Mutating an antibody Fv against a DNA-binding protein

The target is a DNA-binding protein, or possibly one domain of it, with this sequence: MHSPLRRMRIAHNFTLSHVAQEIRIDPATLSRIERCEQVPSVELAERLAKFYGGEINELQILYPNRYQPEEQHSMNGYSES

The binder is an antibody Fv whose heavy and light variable domains start as: VH: QVQLQESGPGLVKPSETLSLTCTVSGFNVSGANWHWVRQAPGKGLEWLGVIDSNGRTRYNTPFTSRLTISVDTSKNQFSLKLSSVTAADTAVYYCARQQYGGLNHWGQGTLVTVSS VL: EIVLTQSPDFQSVTPKEKVTITCRASQSVSFRLHWYQQKPDQSPKLLIKHISQLLSGIPSRFSGSGSGTDFTLTINSLEAEDAATYYCQQTYDFPLTFGQGTKLEIK

Co-folded model of the target and the binder:
Amino acid sequence: MHSPLRRMRIAHNFTLSHVAQEIRIDPATLSRIERCEQVPSVELAERLAKFYGGEINELQILYPNRYQPEEQHSMNGYSES
Amino acid sequence: QVQLQESGPGLVKPSETLSLTCTVSGFNVSGANWHWVRQAPGKGLEWLGVIDSNGRTRYNTPFTSRLTISVDTSKNQFSLKLSSVTAADTAVYYCARQQYGGLNHWGQGTLVTVSS
Amino acid sequence: EIVLTQSPDFQSVTPKEKVTITCRASQSVSFRLHWYQQKPDQSPKLLIKHISQLLSGIPSRFSGSGSGTDFTLTINSLEAEDAATYYCQQTYDFPLTFGQGTKLEIK
């Protein structure tokens, strides 16, 4: 399952190890969070949102099921004005 | 493909409010970070501020009391208001979309002149 | 506030030569350093993100390197269309800042 957090990292062309090193957590922990197998603390969600410069917010990190890629980021769902 | 277009008055009187709109096409305005950057004639780029995908704003220090950035989702636009302008605010104003770190899409820019 | 200082401010160069532009940050910006090209009367264009990641459609003669506080944009064989002003930008900490620019002209 690809969470908003995982999609953000891949789109930045960052590795798990690189991000984990920068935010000072275990890469396995980051992997579990990205695969929705572990819920991060509020404080970690804030650090991750800051790491990505606000391109992802804490709600997308804490509640990944609310944010589906086909509904949120699809060009097909938004026509030209 | 994403396109951005600045619009607004090209001439603003001192002490009044500069108001610009960036119209976004090809992408939903609520899904990204949107920046304003300006460039005084013959000068470099100056970052003004950003509104992020959650509606949070950050402004460059000299502008914190004068600058407002907002989003209008119904029109797929984001806007800049800069109050109490002086001649020092004369510049080309750009809107830009941040895509995975960098400012990847830019409007064409619009010159705003502050003059009596 | 993180100040980015570019060097040189201006350079006149012969086509086919290698060009190097430097950007020095007043404190570490980690990997969050980007390069832009701005031709006269045009909007800036993102060339390189995160020090060395070349954007799609940008010629391979452009490259970026560096770490921490010292960064370099290199043009390995200058073409006439590369005459422009180049800016570095950091997105590590607010306020976001640009370098003062480096103007390249063709001899």

The site on the target combines helical residues (M8, A11, H12, H18, E22, F51, E58 and Q60) with loop residues (N13, F14 and the stretch from G53 to N57). Target residues carry no prefix, so H12 is a target histidine, while binder residues are marked H: for the heavy chain and L: for the light. Numbering runs sequentially along each chain and follows no antibody scheme. Every structure and change in binding described here is computed, and none is measured.

In the starting model, H:Y100 of CDR-H3 lies against M8, A11 and H12, and the backbones of H:Y100 and H:G101 hydrogen-bond to E55. H:N33, H:D52, H:N54 and H:Q98 line the G53 to N57 loop, and H:R56 forms a salt bridge with E58. On the light chain, L:F31 meets F14 and H18, L:R32 meets F51, and L:H50 rests on H12 and F14. Each round mutates the best design so far, called the incumbent, and is judged against it.

What does H:S53N + L:Q53N do to the starting design? The pair is predicted to be neutral. H:S53 in CDR-H2 only grazes G54, E55 and N57, and the asparagine replacing it hydrogen-bonds to the backbone of E55. In CDR-L2, the faint contact of L:Q53 with H12 and N13 becomes a hydrogen bond to N13. The new bonds may merely repay the cost of taking polar groups out of water. The starting design remains the incumbent.

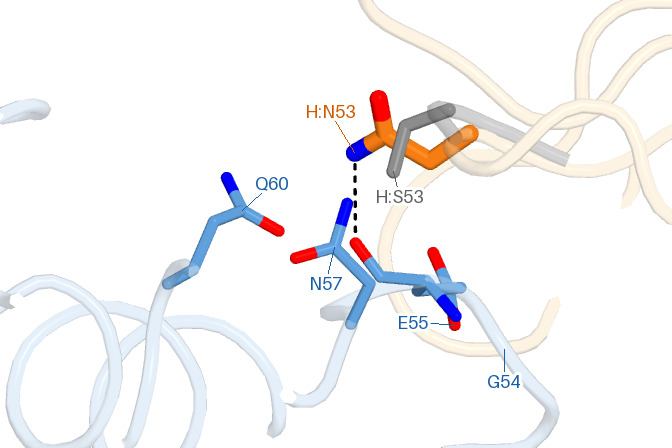
H:S53N beside G54, E55, N57 and Q60, with the old side chain in gray, the new one in orange and target residues in blue. Throughout, dashed lines are the polar contacts of just the one model drawn; the discussion ignores those that don't recur across predictions.

How does H:N54S + L:Y92Q fare? It is expected to help, and becomes the incumbent. H:N54 in CDR-H2 sits against N57, which the shorter serine hardly reaches. At L:92 in CDR-L3, neither tyrosine nor glutamine keeps up any contact with the target. The contacts do not explain the gain, and neither mutation can be credited alone.

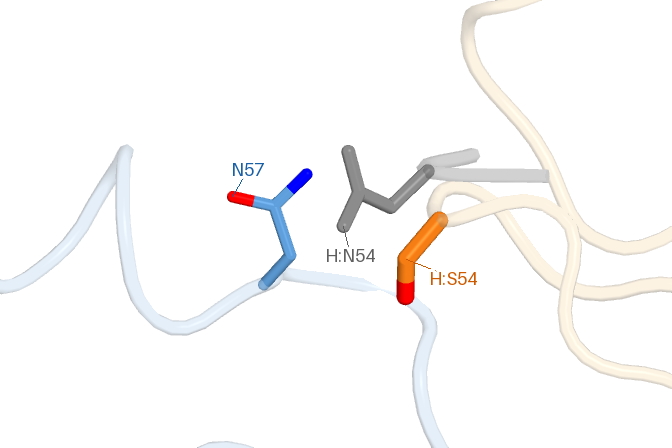
H:N54S next to target residue N57.

What about H:N33Y + H:S54R? This is predicted to be strongly deleterious and is discarded. In the incumbent, H:N33 of CDR-H1 hydrogen-bonds to the backbone of G53 and leans on E55, while H:S54 skims N57. The variant cannot be placed reliably on the target, so its contacts are unknown. Both replacements are much larger, and either could plausibly crowd the target loop.

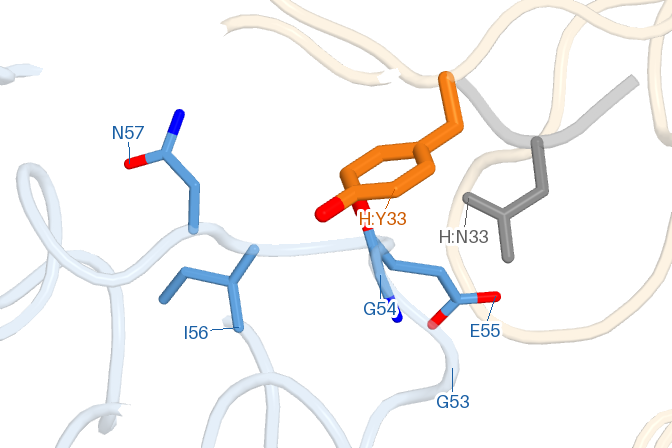
H:N33Y with the target loop from G53 to N57.

What happens with H:D52Y + H:R56Y in CDR-H2? The variant is expected to be a far weaker binder, so the incumbent stands. Beforehand, H:D52 rests against G54 and H:R56 pairs with the negative charge of E58. Afterward, the model settles on no dependable arrangement. Tyrosine cannot form that salt bridge, and a ring may be too bulky beside G54, but this round does not separate the two effects.

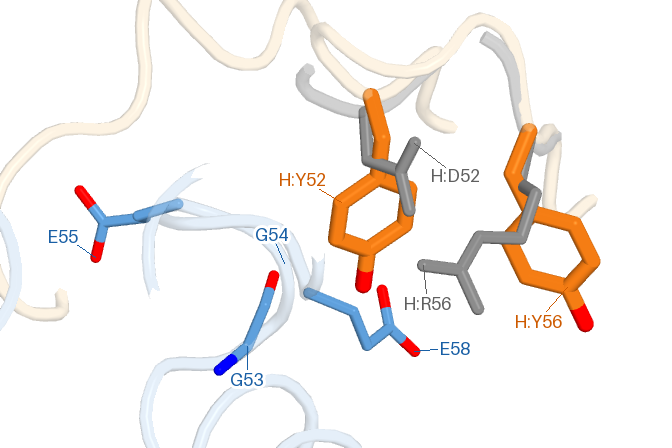
H:D52Y + H:R56Y overlaid on the earlier design's pose, near G53, G54, E55 and E58.

How does CDR-H3 respond to H:G101H? The mutation is computed to be highly unfavorable and is dropped. The backbone of H:G101 hydrogen-bonds to H12 and E55 in the incumbent, whereas the histidine variant has no trustworthy binding geometry. Glycine allows a close approach and backbone angles that other residues find costly, and either property may be needed here.

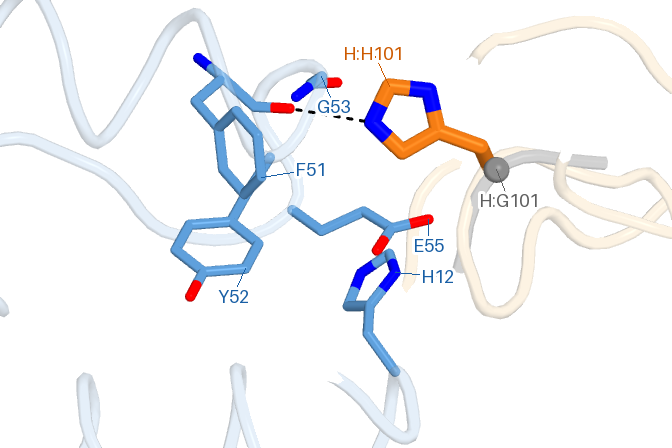
H:G101H among H12, F51, Y52, G53 and E55.

What does L:Q53N do on its own? It is predicted to make little difference, and the glutamine stays. In the current incumbent, L:Q53 hydrogen-bonds to the backbone of H12, while the shorter asparagine makes no lasting contact. Elsewhere, H:S53 gains a backbone-to-backbone hydrogen bond with G54, and L:F31 loses touch with E22. These shifts may offset one another, or the bond to H12 may be worth little.

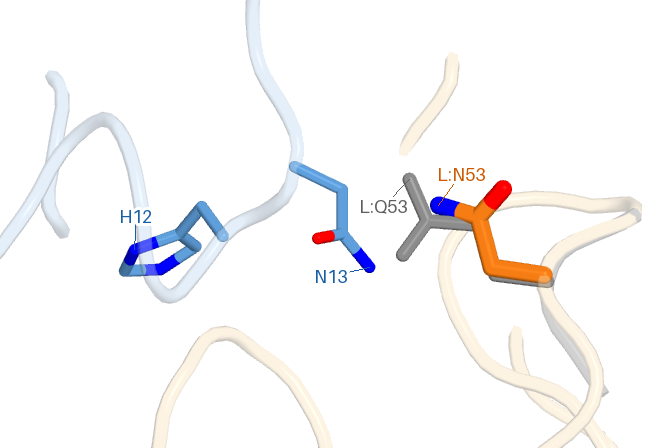
L:Q53N beside H12 and N13.

What comes of H:S53I + L:L96P? The pair is predicted to be beneficial, and both mutations are carried forward. H:S53 gives up a hydrogen bond to the backbone of G54, and the isoleucine nestles against I56 and N57. Position L:96 in CDR-L3 has no persistent target contact before or after, and L:H50 loses its contact with H12. Burying a nonpolar side chain against I56 is a plausible source of the gain, though the proline could contribute by shaping its own loop.

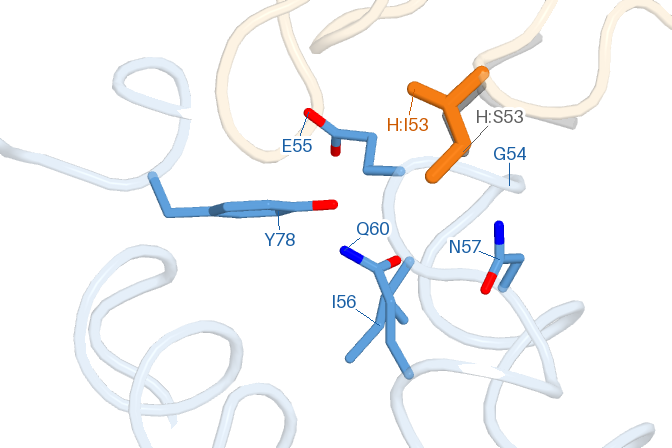
H:S53I with G54, E55, I56, N57 and Q60.

How does H:G31Y + H:S54G compare with this incumbent? It is expected to hurt badly and is not kept. H:G31 in CDR-H1 has no regular contact with the target, and the tyrosine only brushes Q72. Glycine at H:54 gives up the serine's light touch on N57, and the neighboring H:I53 comes away from I56 and N57. A more flexible CDR-H2 might explain that loss, although the tyrosine could also be responsible.

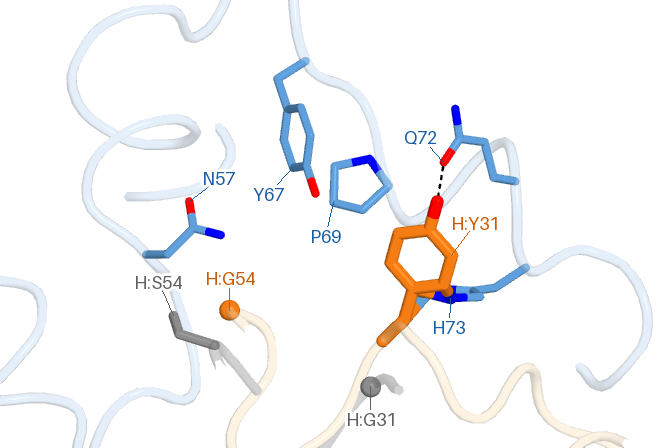
H:G31Y + H:S54G with N57, Y67, P69, Q72 and H73.

What is the effect of H:N33Q + L:R32K? It is computed to be very unfavorable, leaving the incumbent in place. The glutamine keeps the asparagine's hydrogen bond to the backbone of G53 and adds contact with G54. In CDR-L1, the lysine keeps the arginine's bond to the backbone of F51 but no longer lies against that residue. Arginine's flat guanidinium group may suit F51 better, or the longer glutamine may strain the fit. Either way, keeping these hydrogen bonds is not enough to keep the predicted binding.

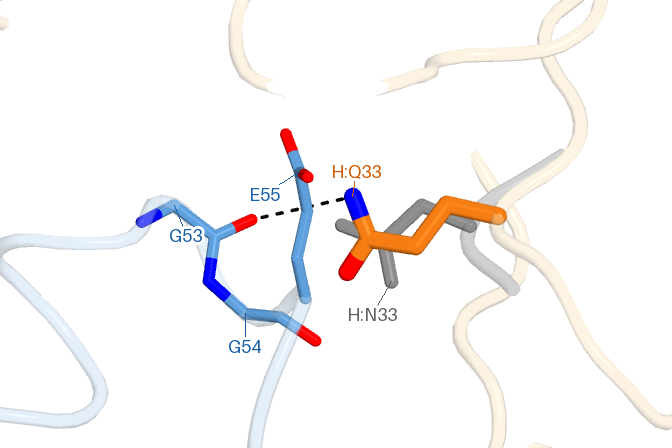
H:N33Q beside G53, G54 and E55.

Where does H:Y100R + L:F31V lead? The result is expected to be a much weaker binder and is set aside. In the incumbent, H:Y100 covers M8, A11 and H12, and L:F31 of CDR-L1 spreads across F14, H18, E22 and F51. No reliable complex emerges for the variant. A charged chain and a small branched one probably cover these surfaces less well than rings do, but the share of each mutation is unknown.

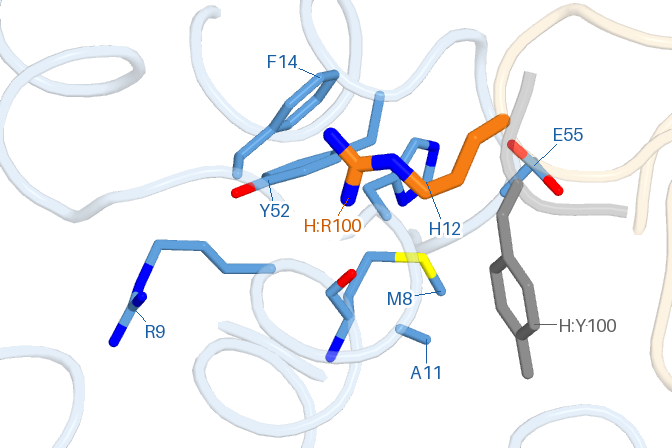
H:Y100R superimposed on the earlier design's pose, with M8, R9, A11, H12 and E55.

What does H:L's partner chain make of L:H50L in CDR-L2? It is predicted to be deleterious, so the histidine is retained. Both side chains lie against F14, and the contacts alone do not account for the difference. One possibility is that a flat ring meets the target's phenylalanine better than a branched aliphatic group does.

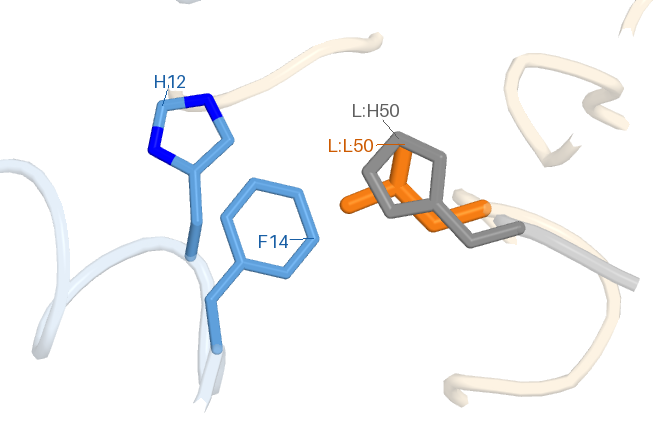
L:H50L next to H12 and F14.

And H:Y100Q? This mutation is expected to hurt severely and is rejected. The tyrosine lies across M8, A11 and H12 with its backbone bonded to E55, but with glutamine the binder's placement becomes uncertain. Since nothing else changes, the loss belongs to this position. Glutamine likely lacks the broad surface needed to cover this partly nonpolar face of the helix.

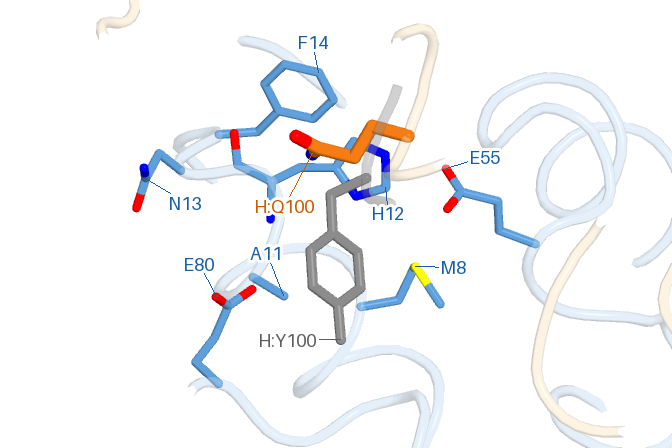
H:Y100Q laid over the earlier design's pose, near M8, A11, H12, F14 and E55.

What follows from H:I53L + H:Y100K? Together they are predicted to be highly deleterious, and neither is adopted. The contacts of H:I53 with I56 and N57, and of H:Y100 with the helix, cannot be traced in the variant because its position is unresolved. Given the glutamine result, losing the tyrosine ring could be explanation enough, so little can be concluded about leucine at H:53.

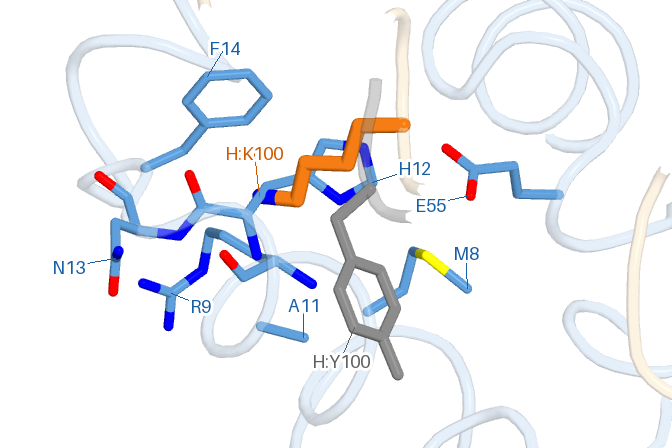
H:Y100K placed on the earlier design's pose, with M8, R9, A11, H12 and E55.

How does H:G101K turn out? It is computed to be strongly unfavorable, and the glycine remains. The incumbent's backbone hydrogen-bonds to E55 here, while the lysine variant yields no credible docked structure. A positive charge near a glutamate might look attractive, but lysine fares as histidine does, suggesting that space or backbone shape matters more than charge.

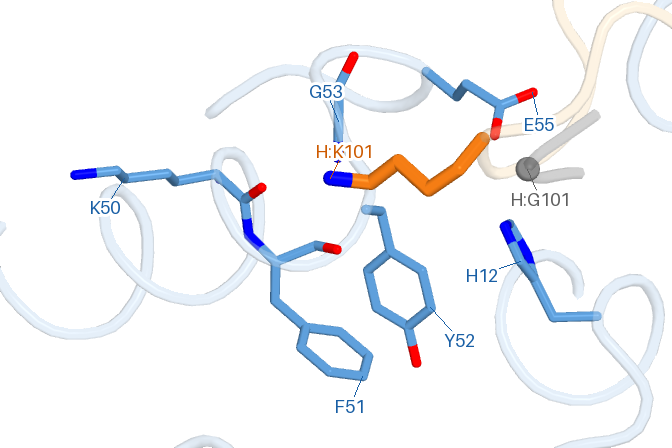
H:G101K overlaid on the earlier design's pose, among H12, K50, F51, Y52, G53 and E55.

What changes with H:Y100W? The variant is expected to be a weaker binder and is not taken forward, though the loss is smaller than with glutamine. Like tyrosine, tryptophan covers M8, A11 and H12 and keeps the backbone bond to E55. Elsewhere, H:Q98 gains a hydrogen bond to the backbone of G53, and L:Q53 loses its bond to the backbone of H12. An aromatic ring seems to preserve the binding mode, while the larger indole may shift the surrounding fit.

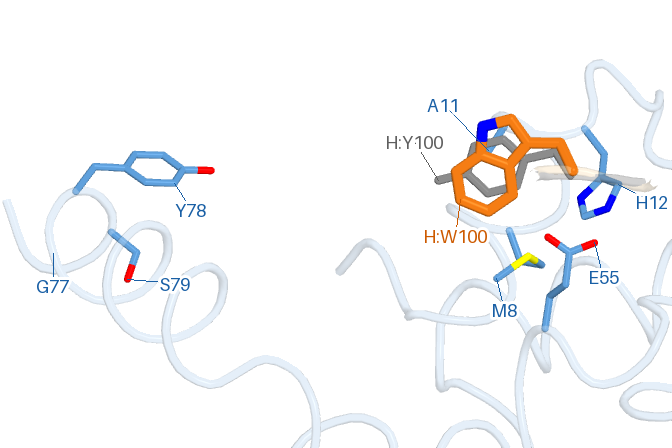
H:Y100W with M8, A11, H12 and E55.

What does L:H50F do? It is predicted to be beneficial and becomes the incumbent. Where the histidine contacts only F14, the phenylalanine lies against both H12 and F14. Since leucine is computed to be unfavorable here, hydrophobicity alone is an unlikely explanation. A flat, nonpolar ring appears to suit this patch best of the side chains tried.

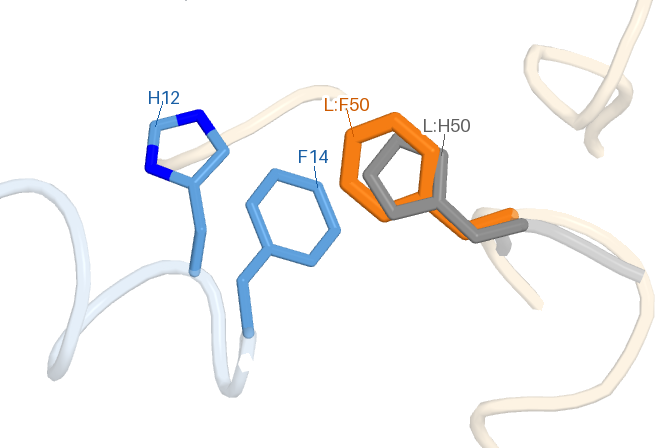
L:H50F beside H12 and F14.

The best design overall carries H:S53I + H:N54S + L:H50F + L:Y92Q + L:L96P. It is expected to be a much stronger binder than the start, and its interface is modelled with confidence. Its sequence is: VH: QVQLQESGPGLVKPSETLSLTCTVSGFNVSGANWHWVRQAPGKGLEWLGVIDISGRTRYNTPFTSRLTISVDTSKNQFSLKLSSVTAADTAVYYCARQQYGGLNHWGQGTLVTVSS VL: EIVLTQSPDFQSVTPKEKVTITCRASQSVSFRLHWYQQKPDQSPKLLIKFISQLLSGIPSRFSGSGSGTDFTLTINSLEAEDAATYYCQQTQDFPPTFGQGTKLEIK

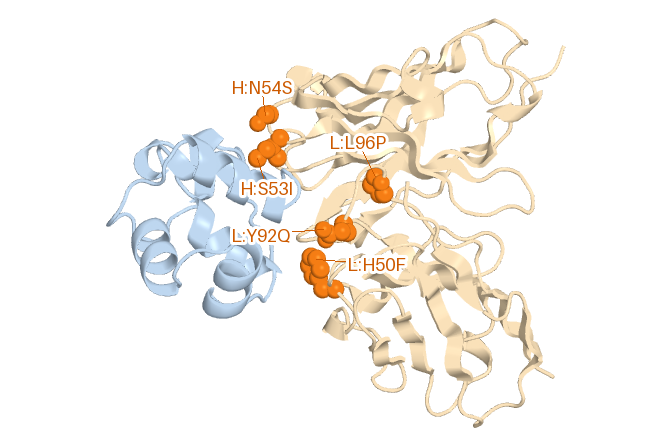
The whole final complex, with the target in pale blue, the binder in pale orange and the side chains that differ from the start as orange spheres.

What, then, does this target want from a binder? The predictions favor aromatic rings over the helical surface and F14: tyrosine at H:100 against M8, A11 and H12, and phenylalanine at L:50 against H12 and F14. Single mutations support both choices, as they do glycine at H:101, whose backbone joins that of H:Y100 and the side chain of H:Q98 in bonding to E55.

The other preferences rest on paired mutations and are less certain. On the light chain, the favored design keeps L:F31 across F14, H18, E22 and F51, and L:R32 against F51. Along the target loop, it uses a compact polar H:N33 at the backbone of G53, a nonpolar H:I53 against I56 and N57, and a small H:S54, which hydrogen-bonds to N57 in the final model. Just beyond, the positive H:R56 pairs with E58.

The predictions argue against large side chains at H:101, flexible polar or charged ones at H:100, and, less strongly, tryptophan at H:100 or leucine at L:50. They also suggest caution with added bulk at H:33, H:52 and H:54, glycine at H:54, and replacement of either H:R56 or L:R32. Extra hydrogen bonds alone bring no clear predicted gain, and the models favor rings that fit the surface together with a close backbone approach to E55.